# A minibinder against a Microbacteriaceae transcriptional regulator

The starting design was a 63-residue minibinder with three helices, two of which lay against a transcriptional regulator from Microbacteriaceae. All structures and binding effects described here were computed, and only experiments could confirm them.

Target sequence: MSVHPRERLVPELLHPLRLSIVAKIVGTHSITFRELRDDLGVSDAALSRHCSNLEAAGLVSVTKTFIGKTARTRLSMTTDGEVRWQSHRTAFCELIGVDTGPLSATEPTGDAAPADDATPHPHRRARS

Starting design: SISDDELYVMMLLAAYEYLQQQQGGGGDDDDDDDDEDTRRVLRRLLRRYPRAARRYLARRAAA

The two are predicted to dock like this:
């Protein structure tokens, strides 16, 4: 007796902003809050709220670190989050009747105008 | 088969439709800082990946 695909969807990913956040994080080893905000083009408040929701649900890990005097908030997928992300994708494909190629954890880098156009302001804090 | 980018676009559109259903359409939802940011993300996505968006709408209409 199998569970219907709709019931296998991850509830937190049925929100466009949270889905976008997770999709971006999956494609990276880690990403700072600022990088994620700039890439998605959303407000600080919306991003903070949804990242907290995802952390509380166990999908992402939020880590605050310090580079010198500056605090940096970084986001990454938990192990459970990776599993649930792939399960969500599989269930969605069943629901809409499509077949994916080989499963990959690639981020959604566009086939249109792909970009590393996260235009950085000068002096990113990636230096030690 | 579909690409990862096409799947992402389809999932994002479906999540938006689901969100609209959950908000019920039953009046003025005024908790919507999220709503403005959501619309911004969707506009960028539809502009950036118009082929994937069209494929989702066609598949949904056929289903």
């Amino acid at each position: 007796m199998s569970v219907h695909p709709r019931e296998r969807l991850v509830p937190e990913l049925l929100h466009p902003l949270r889905l976008s956040i997770v999709a971006k994080i999956v494609g990276t080893h880690s990403i700072t809050f600022r990088e994620l905000r700039d890439d998605l083009g959303v407000s600080d408040a919306a991003l903070s709220r949804h990242c907290s929701n995802l952390e509380a649900a166990g999908l992402v890990s939020v880590t605050k670190t310090f580079i010198g005097k500056t605090a940096r908030t970084r986001l990454s997928m938990t192990t459970d989050g990776e599993v649930r992300w792939q399960s969500h994708r599989t269930a969605f494909c069943e629901l809409i009747g499509v077949d994916t190629g080989p499963l990959s954890a690639t981020e959604p880098t566009g086939d249109a105008a792909p970009a590393d156009d996260a235009t950085p302001h000068p002096h990113r804090r990636a230096r030690s | 088969s579909i690409s990862d980018d096409e799947l992402y676009v389809m999932m994002l559109l479906a999540a938006y439709e689901y969100l609209q259903q959950q908000q019920g359409g039953g009046g003025d939802d005024d908790d919507d800082d999220d709503d403005e940011d959501t619309r911004r993300v969707l506009r960028r996505l539809l502009r950036r990946y118009p082929r994937a968006a069209r494929r989702y709408l066609a598949r949904r209409a056929a289903a």

Binder helix 1 covered a largely nonpolar surface. Its L7, M10, M11 and A14 gathered around target F92, while its L12, A15, Y16 and L19 surrounded target P16. Helix 2 met a more polar patch, where binder D34 paired with target R49 and H50, and binder D37 hydrogen-bonded to target S43. Each trial applied one or more swaps to the template, meaning the best design up to that point.

## The two contact helices

Trial 1 combined D37G, V41L and R48N in helix 2, and predicted binding was unchanged. Glycine gave up the hydrogen bonds to target S43, leucine lost the valine's contact with target L17, and position 48 had hardly reached the target anyway. Binder T38, R44 and Y49 also lost contacts. These losses did not account for the neutral result, and the template was kept.

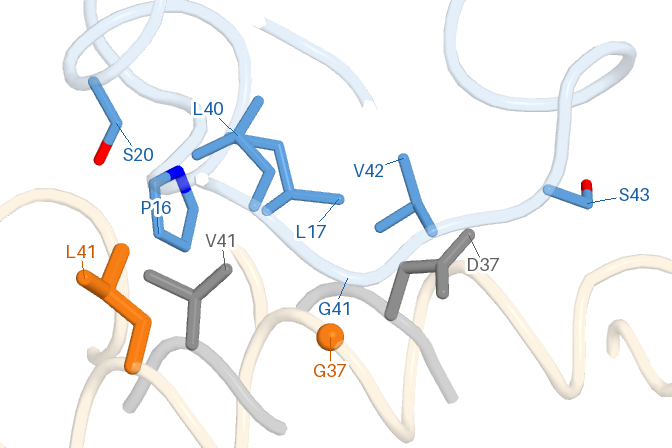
D37G and V41L near target P16, L17, S20 and S43, with old side chains in gray, new ones in orange and target residues in blue. Only one of the repeated predictions is pictured each time, with dashes for its possible hydrogen bonds; the text goes by what most predictions agree on, which may be fewer bonds.

In trial 2, D5Y was predicted to be neutral. The aspartate, early in helix 1, had only grazed target loop residues T109 to D111, and the larger tyrosine found no lasting partner. The swap was not adopted.

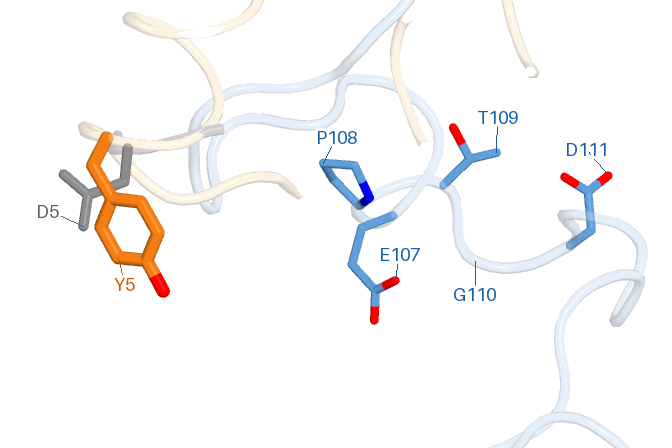
D5Y beside the target stretch from E107 to D111.

Trial 3 made D4E, Y16M and L19A in helix 1, and predicted affinity fell. Glutamate preserved the salt bridge to target R89, and methionine still rested on target P16. Alanine, however, was too short to cover target H15 and P16 as the leucine had. That lost packing was the likeliest cause, although the swaps were not tested separately. All three were discarded.

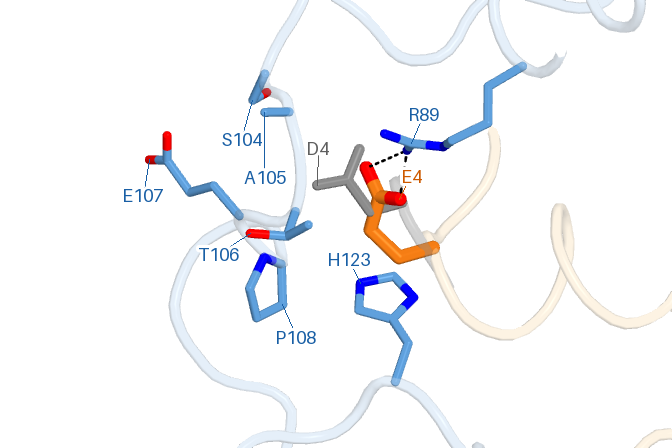
D4E with target R89 and the stretch from S104 to P108.

With L7F, A15W and R48I, the design in trial 4 was predicted to bind far worse. It could not be placed reliably on the target, so its contacts were unknown. In the template, binder L7 fitted against target R89, F92 and C93, and binder A15 against target L14, H15 and P16, whereas binder R48 was peripheral. Large rings may have overfilled one or both helix 1 sites, but no single swap could be blamed, and none was kept.

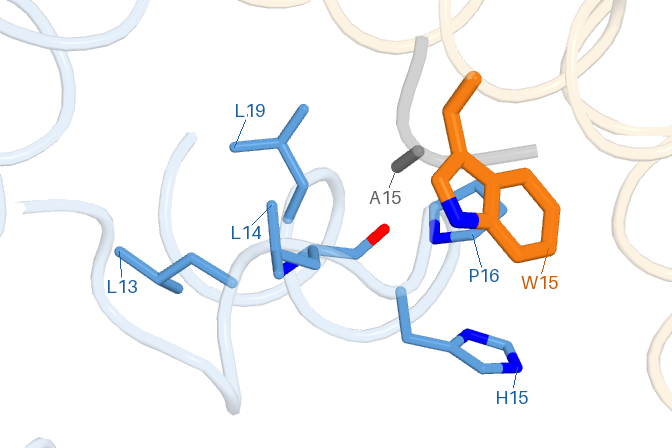
A15W with target L13, L14, H15, P16 and L19.

Trial 5 tested L42V alone, and predicted binding was improved. The helix 2 leucine had made no persistent target contact, and the smaller valine merely brushed target P16, while binder T38 and Y49 lost packing on target L17 and G110, respectively. The contacts left the gain unexplained, though a change in how the binder's helices settled together was conceivable. This design became the template.

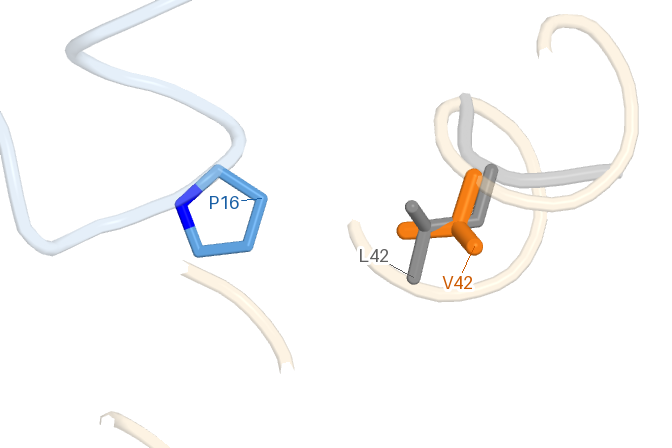
L42V and target P16.

Trial 6 introduced D37M, L45T and R48M in helix 2, and predicted affinity rose. Methionine 37 gave up the aspartate's hydrogen bonds to target S43 but lay against target L17, V42, S43 and A46. The binder shifted, and its D33 took over hydrogen bonding to target S43. Positions 45 and 48 had no stable target contact before or after. A flexible nonpolar chain plausibly suited this partly hydrophobic patch, although its effect was not isolated. All three swaps were carried forward.

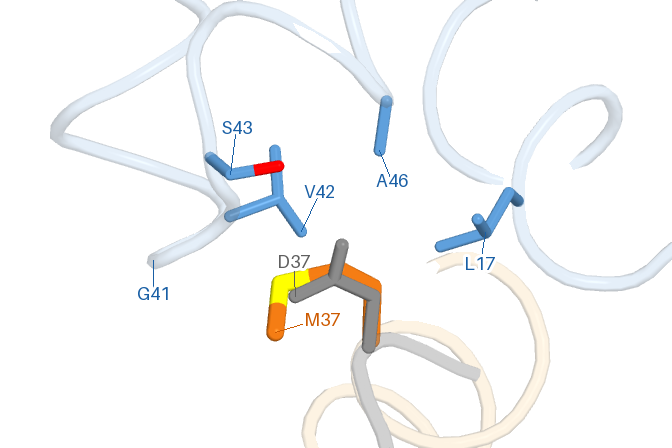
D37M among target L17, G41, V42, S43 and A46.

## Helix 1 along target L14, P16 and F92

Y18L, in trial 7, left predicted binding unchanged. Leucine leaned on target L14 as tyrosine had, suggesting that this contact needed nonpolar surface more than an aromatic ring. Binder A15 and D34 lost contacts with target H15, and binder R40 lost a hydrogen bond to the backbone of target G41, with no evident net cost. The template retained Y18.

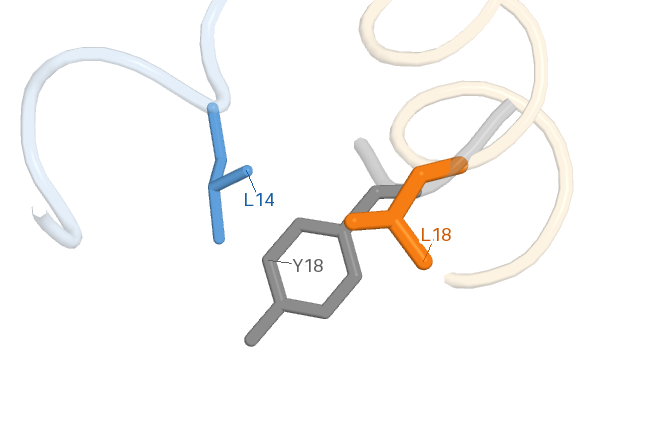
Y18L next to target L14.

Trial 8 paired D4G with M10F and was predicted to be beneficial. Glycine removed the salt bridge to target R89, while phenylalanine kept the methionine's contact with target F92 and also reached target I96. The broader hydrophobic contact may have outweighed the ion pair, since salt bridges exposed to water often contribute little. Neither swap was tried alone, so the credit belonged to the pair, and both entered the template.

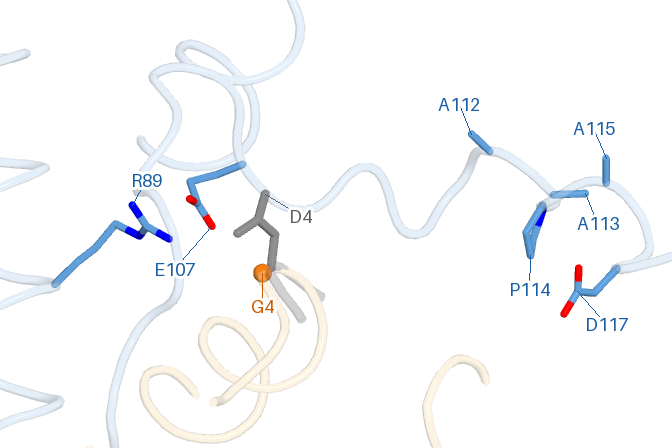
D4G with target R89, E107, A112 to A115 and D117.

In trial 9, L12F and Y16L together were predicted to be neutral. Position 12 still touched target P16 and L19, and position 16 still touched target P16. Elsewhere, binder A15 regained contact with target H15 as binder M37 parted from target L17. The surface around the proline seemed to accept either arrangement of aromatic and aliphatic side chains, and the template stood.

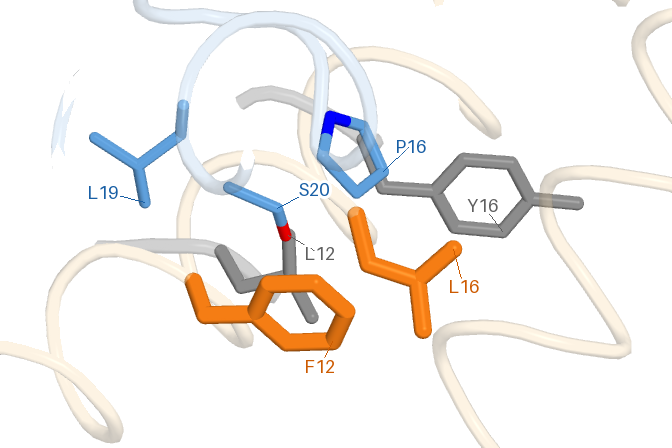
L12F and Y16L with target P16, L19 and S20.

## The rim facing the target loop at P108 to D111

Trial 10 brought together D5A, D29E and M48R, and predicted affinity held steady. In the template, binder D5 now rested on target P108 and binder M48 on target G110. Both contacts disappeared, with arginine only skimming target D117, while position 29 remained off the interface. Binder D34 picked up contact with target L17. The swaps were not retained.

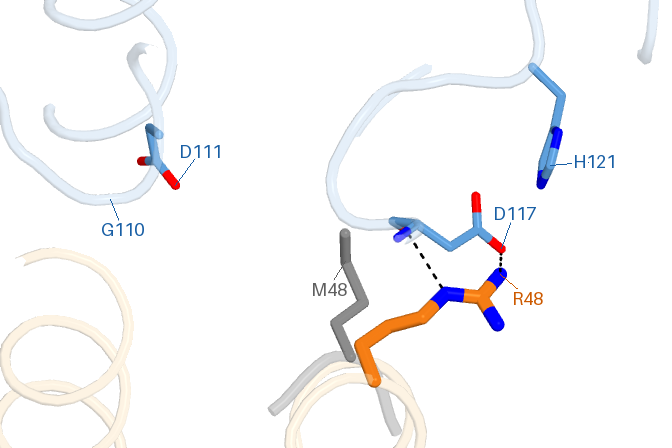
M48R with target G110, D111, D117 and H121.

Trial 11 isolated D5A, which was again predicted to be neutral. Alanine kept only a glancing contact with target P108, implying that neither the aspartate's charge nor its packing on the loop contributed much. D5 stayed in the template.

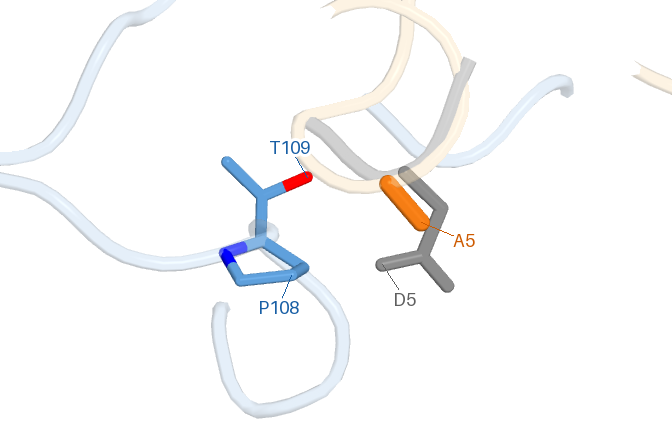
D5A beside target P108 and T109.

For D5A, E17D and M48R in trial 12, predicted binding was also unchanged. Binder positions 5 and 48 let go of the target loop, position 17 in helix 1 engaged the target with neither acid, and binder R44 gained packing on target L40. The loop contacts again appeared dispensable, and the template remained as before.

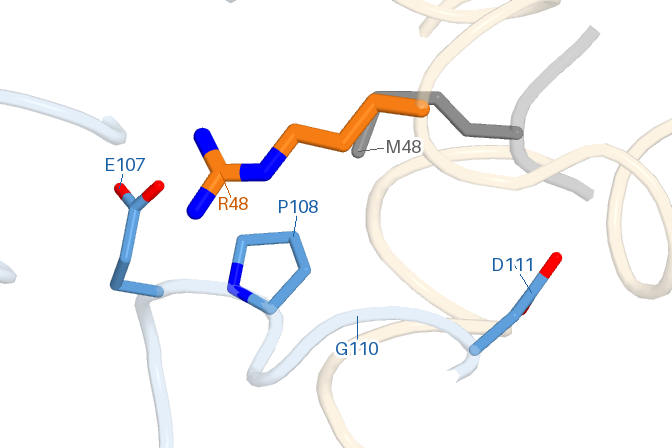
M48R with target E107, P108, G110 and D111.

## Polar contacts and the flanks of the helices

Trial 13 made G4P and Y8M in helix 1, with no appreciable change in predicted affinity. Proline, like glycine, stayed clear of the target. Methionine kept the tyrosine's packing on target L19 and A23 but lost target P108 and S20, including the hydrogen bond to the serine. Covering the two nonpolar residues may have been sufficient. Neither swap was adopted.

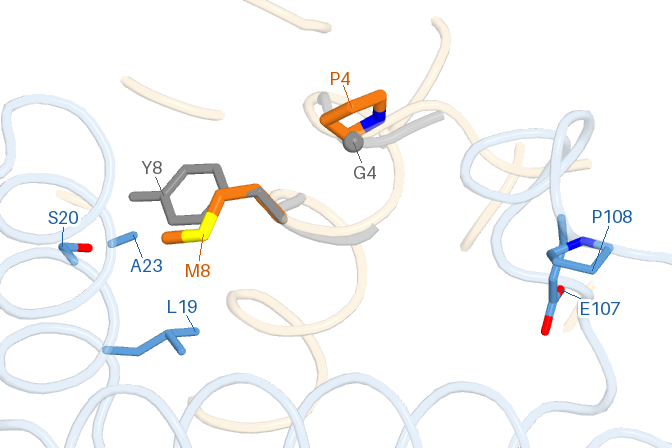
Y8M and G4P with target L19, S20, A23, E107 and P108.

When trial 14 placed D34Q and R44V in helix 2, predicted binding was reduced. Glutamine still hydrogen-bonded to target H50 but, being uncharged, could not replace the salt bridge to target R49. Valine had no side-chain donor for the backbone of target D39. The bond from binder D33 to target S43 and the packing of binder M37 on target L17 also vanished. Either swap could have weakened this polar network, and both were dropped.

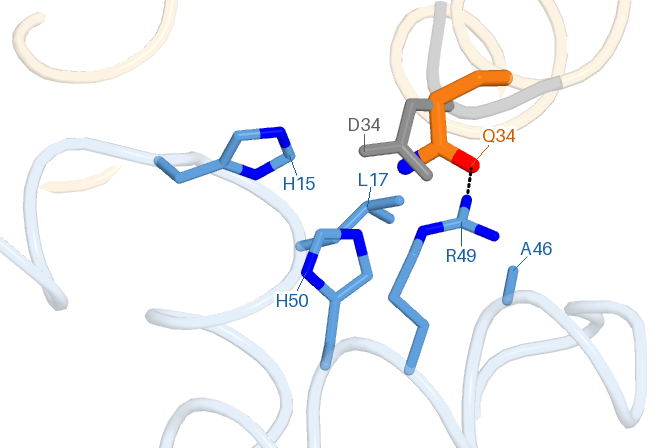
D34Q among target H15, L17, A46, R49 and H50.

Y8F was predicted to be neutral in trial 15. Removing the hydroxyl ended the hydrogen bond to target S20, and contact with target P108 lapsed, but the ring still covered target L19, S20 and A23. Like trial 13, this suggested that the hydrogen bond added little. The template kept its tyrosine.

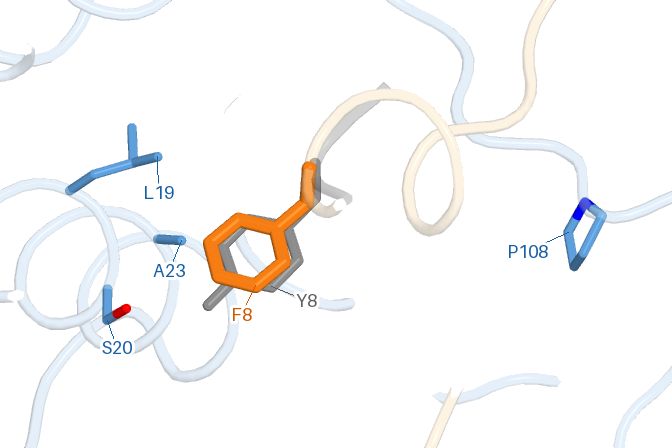
Y8F with target L19, S20, A23 and P108.

Trial 16 tested L46R, and predicted affinity stayed about level. Neither residue at this helix 2 position made sustained contact with the target, which probably explained why a new charge was tolerated. The swap was not carried forward.

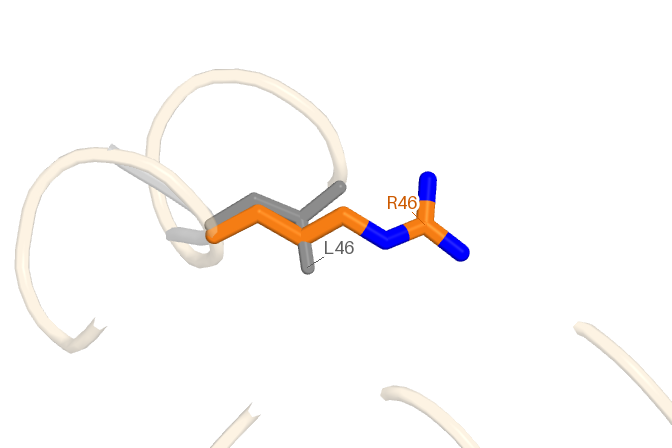
L46R, with no target residue near enough to be drawn.

## What the target asked of a binder

The best design was the template from trial 8, carrying D4G, M10F, D37M, L42V, L45T and R48M. It was predicted to bind far better than the starting design, and its interface was modelled with confidence.

Final design: SISGDELYVFMLLAAYEYLQQQQGGGGDDDDDDDDEMTRRVVRRTLRMYPRAARRYLARRAAA

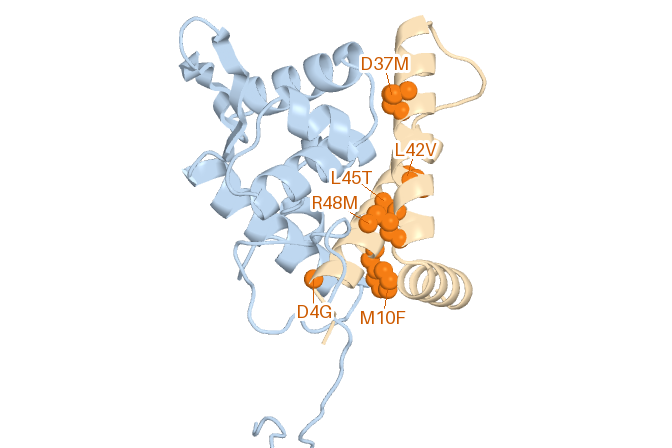
The final complex, with the target in pale blue, the binder in pale orange and side chains that differ from the start as orange spheres.

The predictions favored a closely fitted nonpolar face on helix 1. Binder L7, F10, M11 and A14 enclosed target F92, with the ring at position 10 extending to target I96. Binder L12, A15, Y16, Y18 and L19 covered the target surface from L14 to P16. Positions 8, 12, 16 and 18 accepted other hydrophobic residues in neutral trials.

On helix 2, the favored arrangement mixed packing with polar anchors: methionine at 37 against target L17, V42 and A46, aspartate at 34 facing target R49 and H50, and arginine at 44 reaching the backbone of target D39. Valine was preferred to leucine at 42 despite scant target contact. The salt bridge from binder position 4 and the loop contacts from positions 5 and 48 appeared expendable.

The predictions disfavored designs that put bulky rings at binder positions 7 and 15, shortened binder L19, or removed the charges at 34 and 44. Each of those warnings came from swaps made in combination, so it applied most firmly to the combination tested.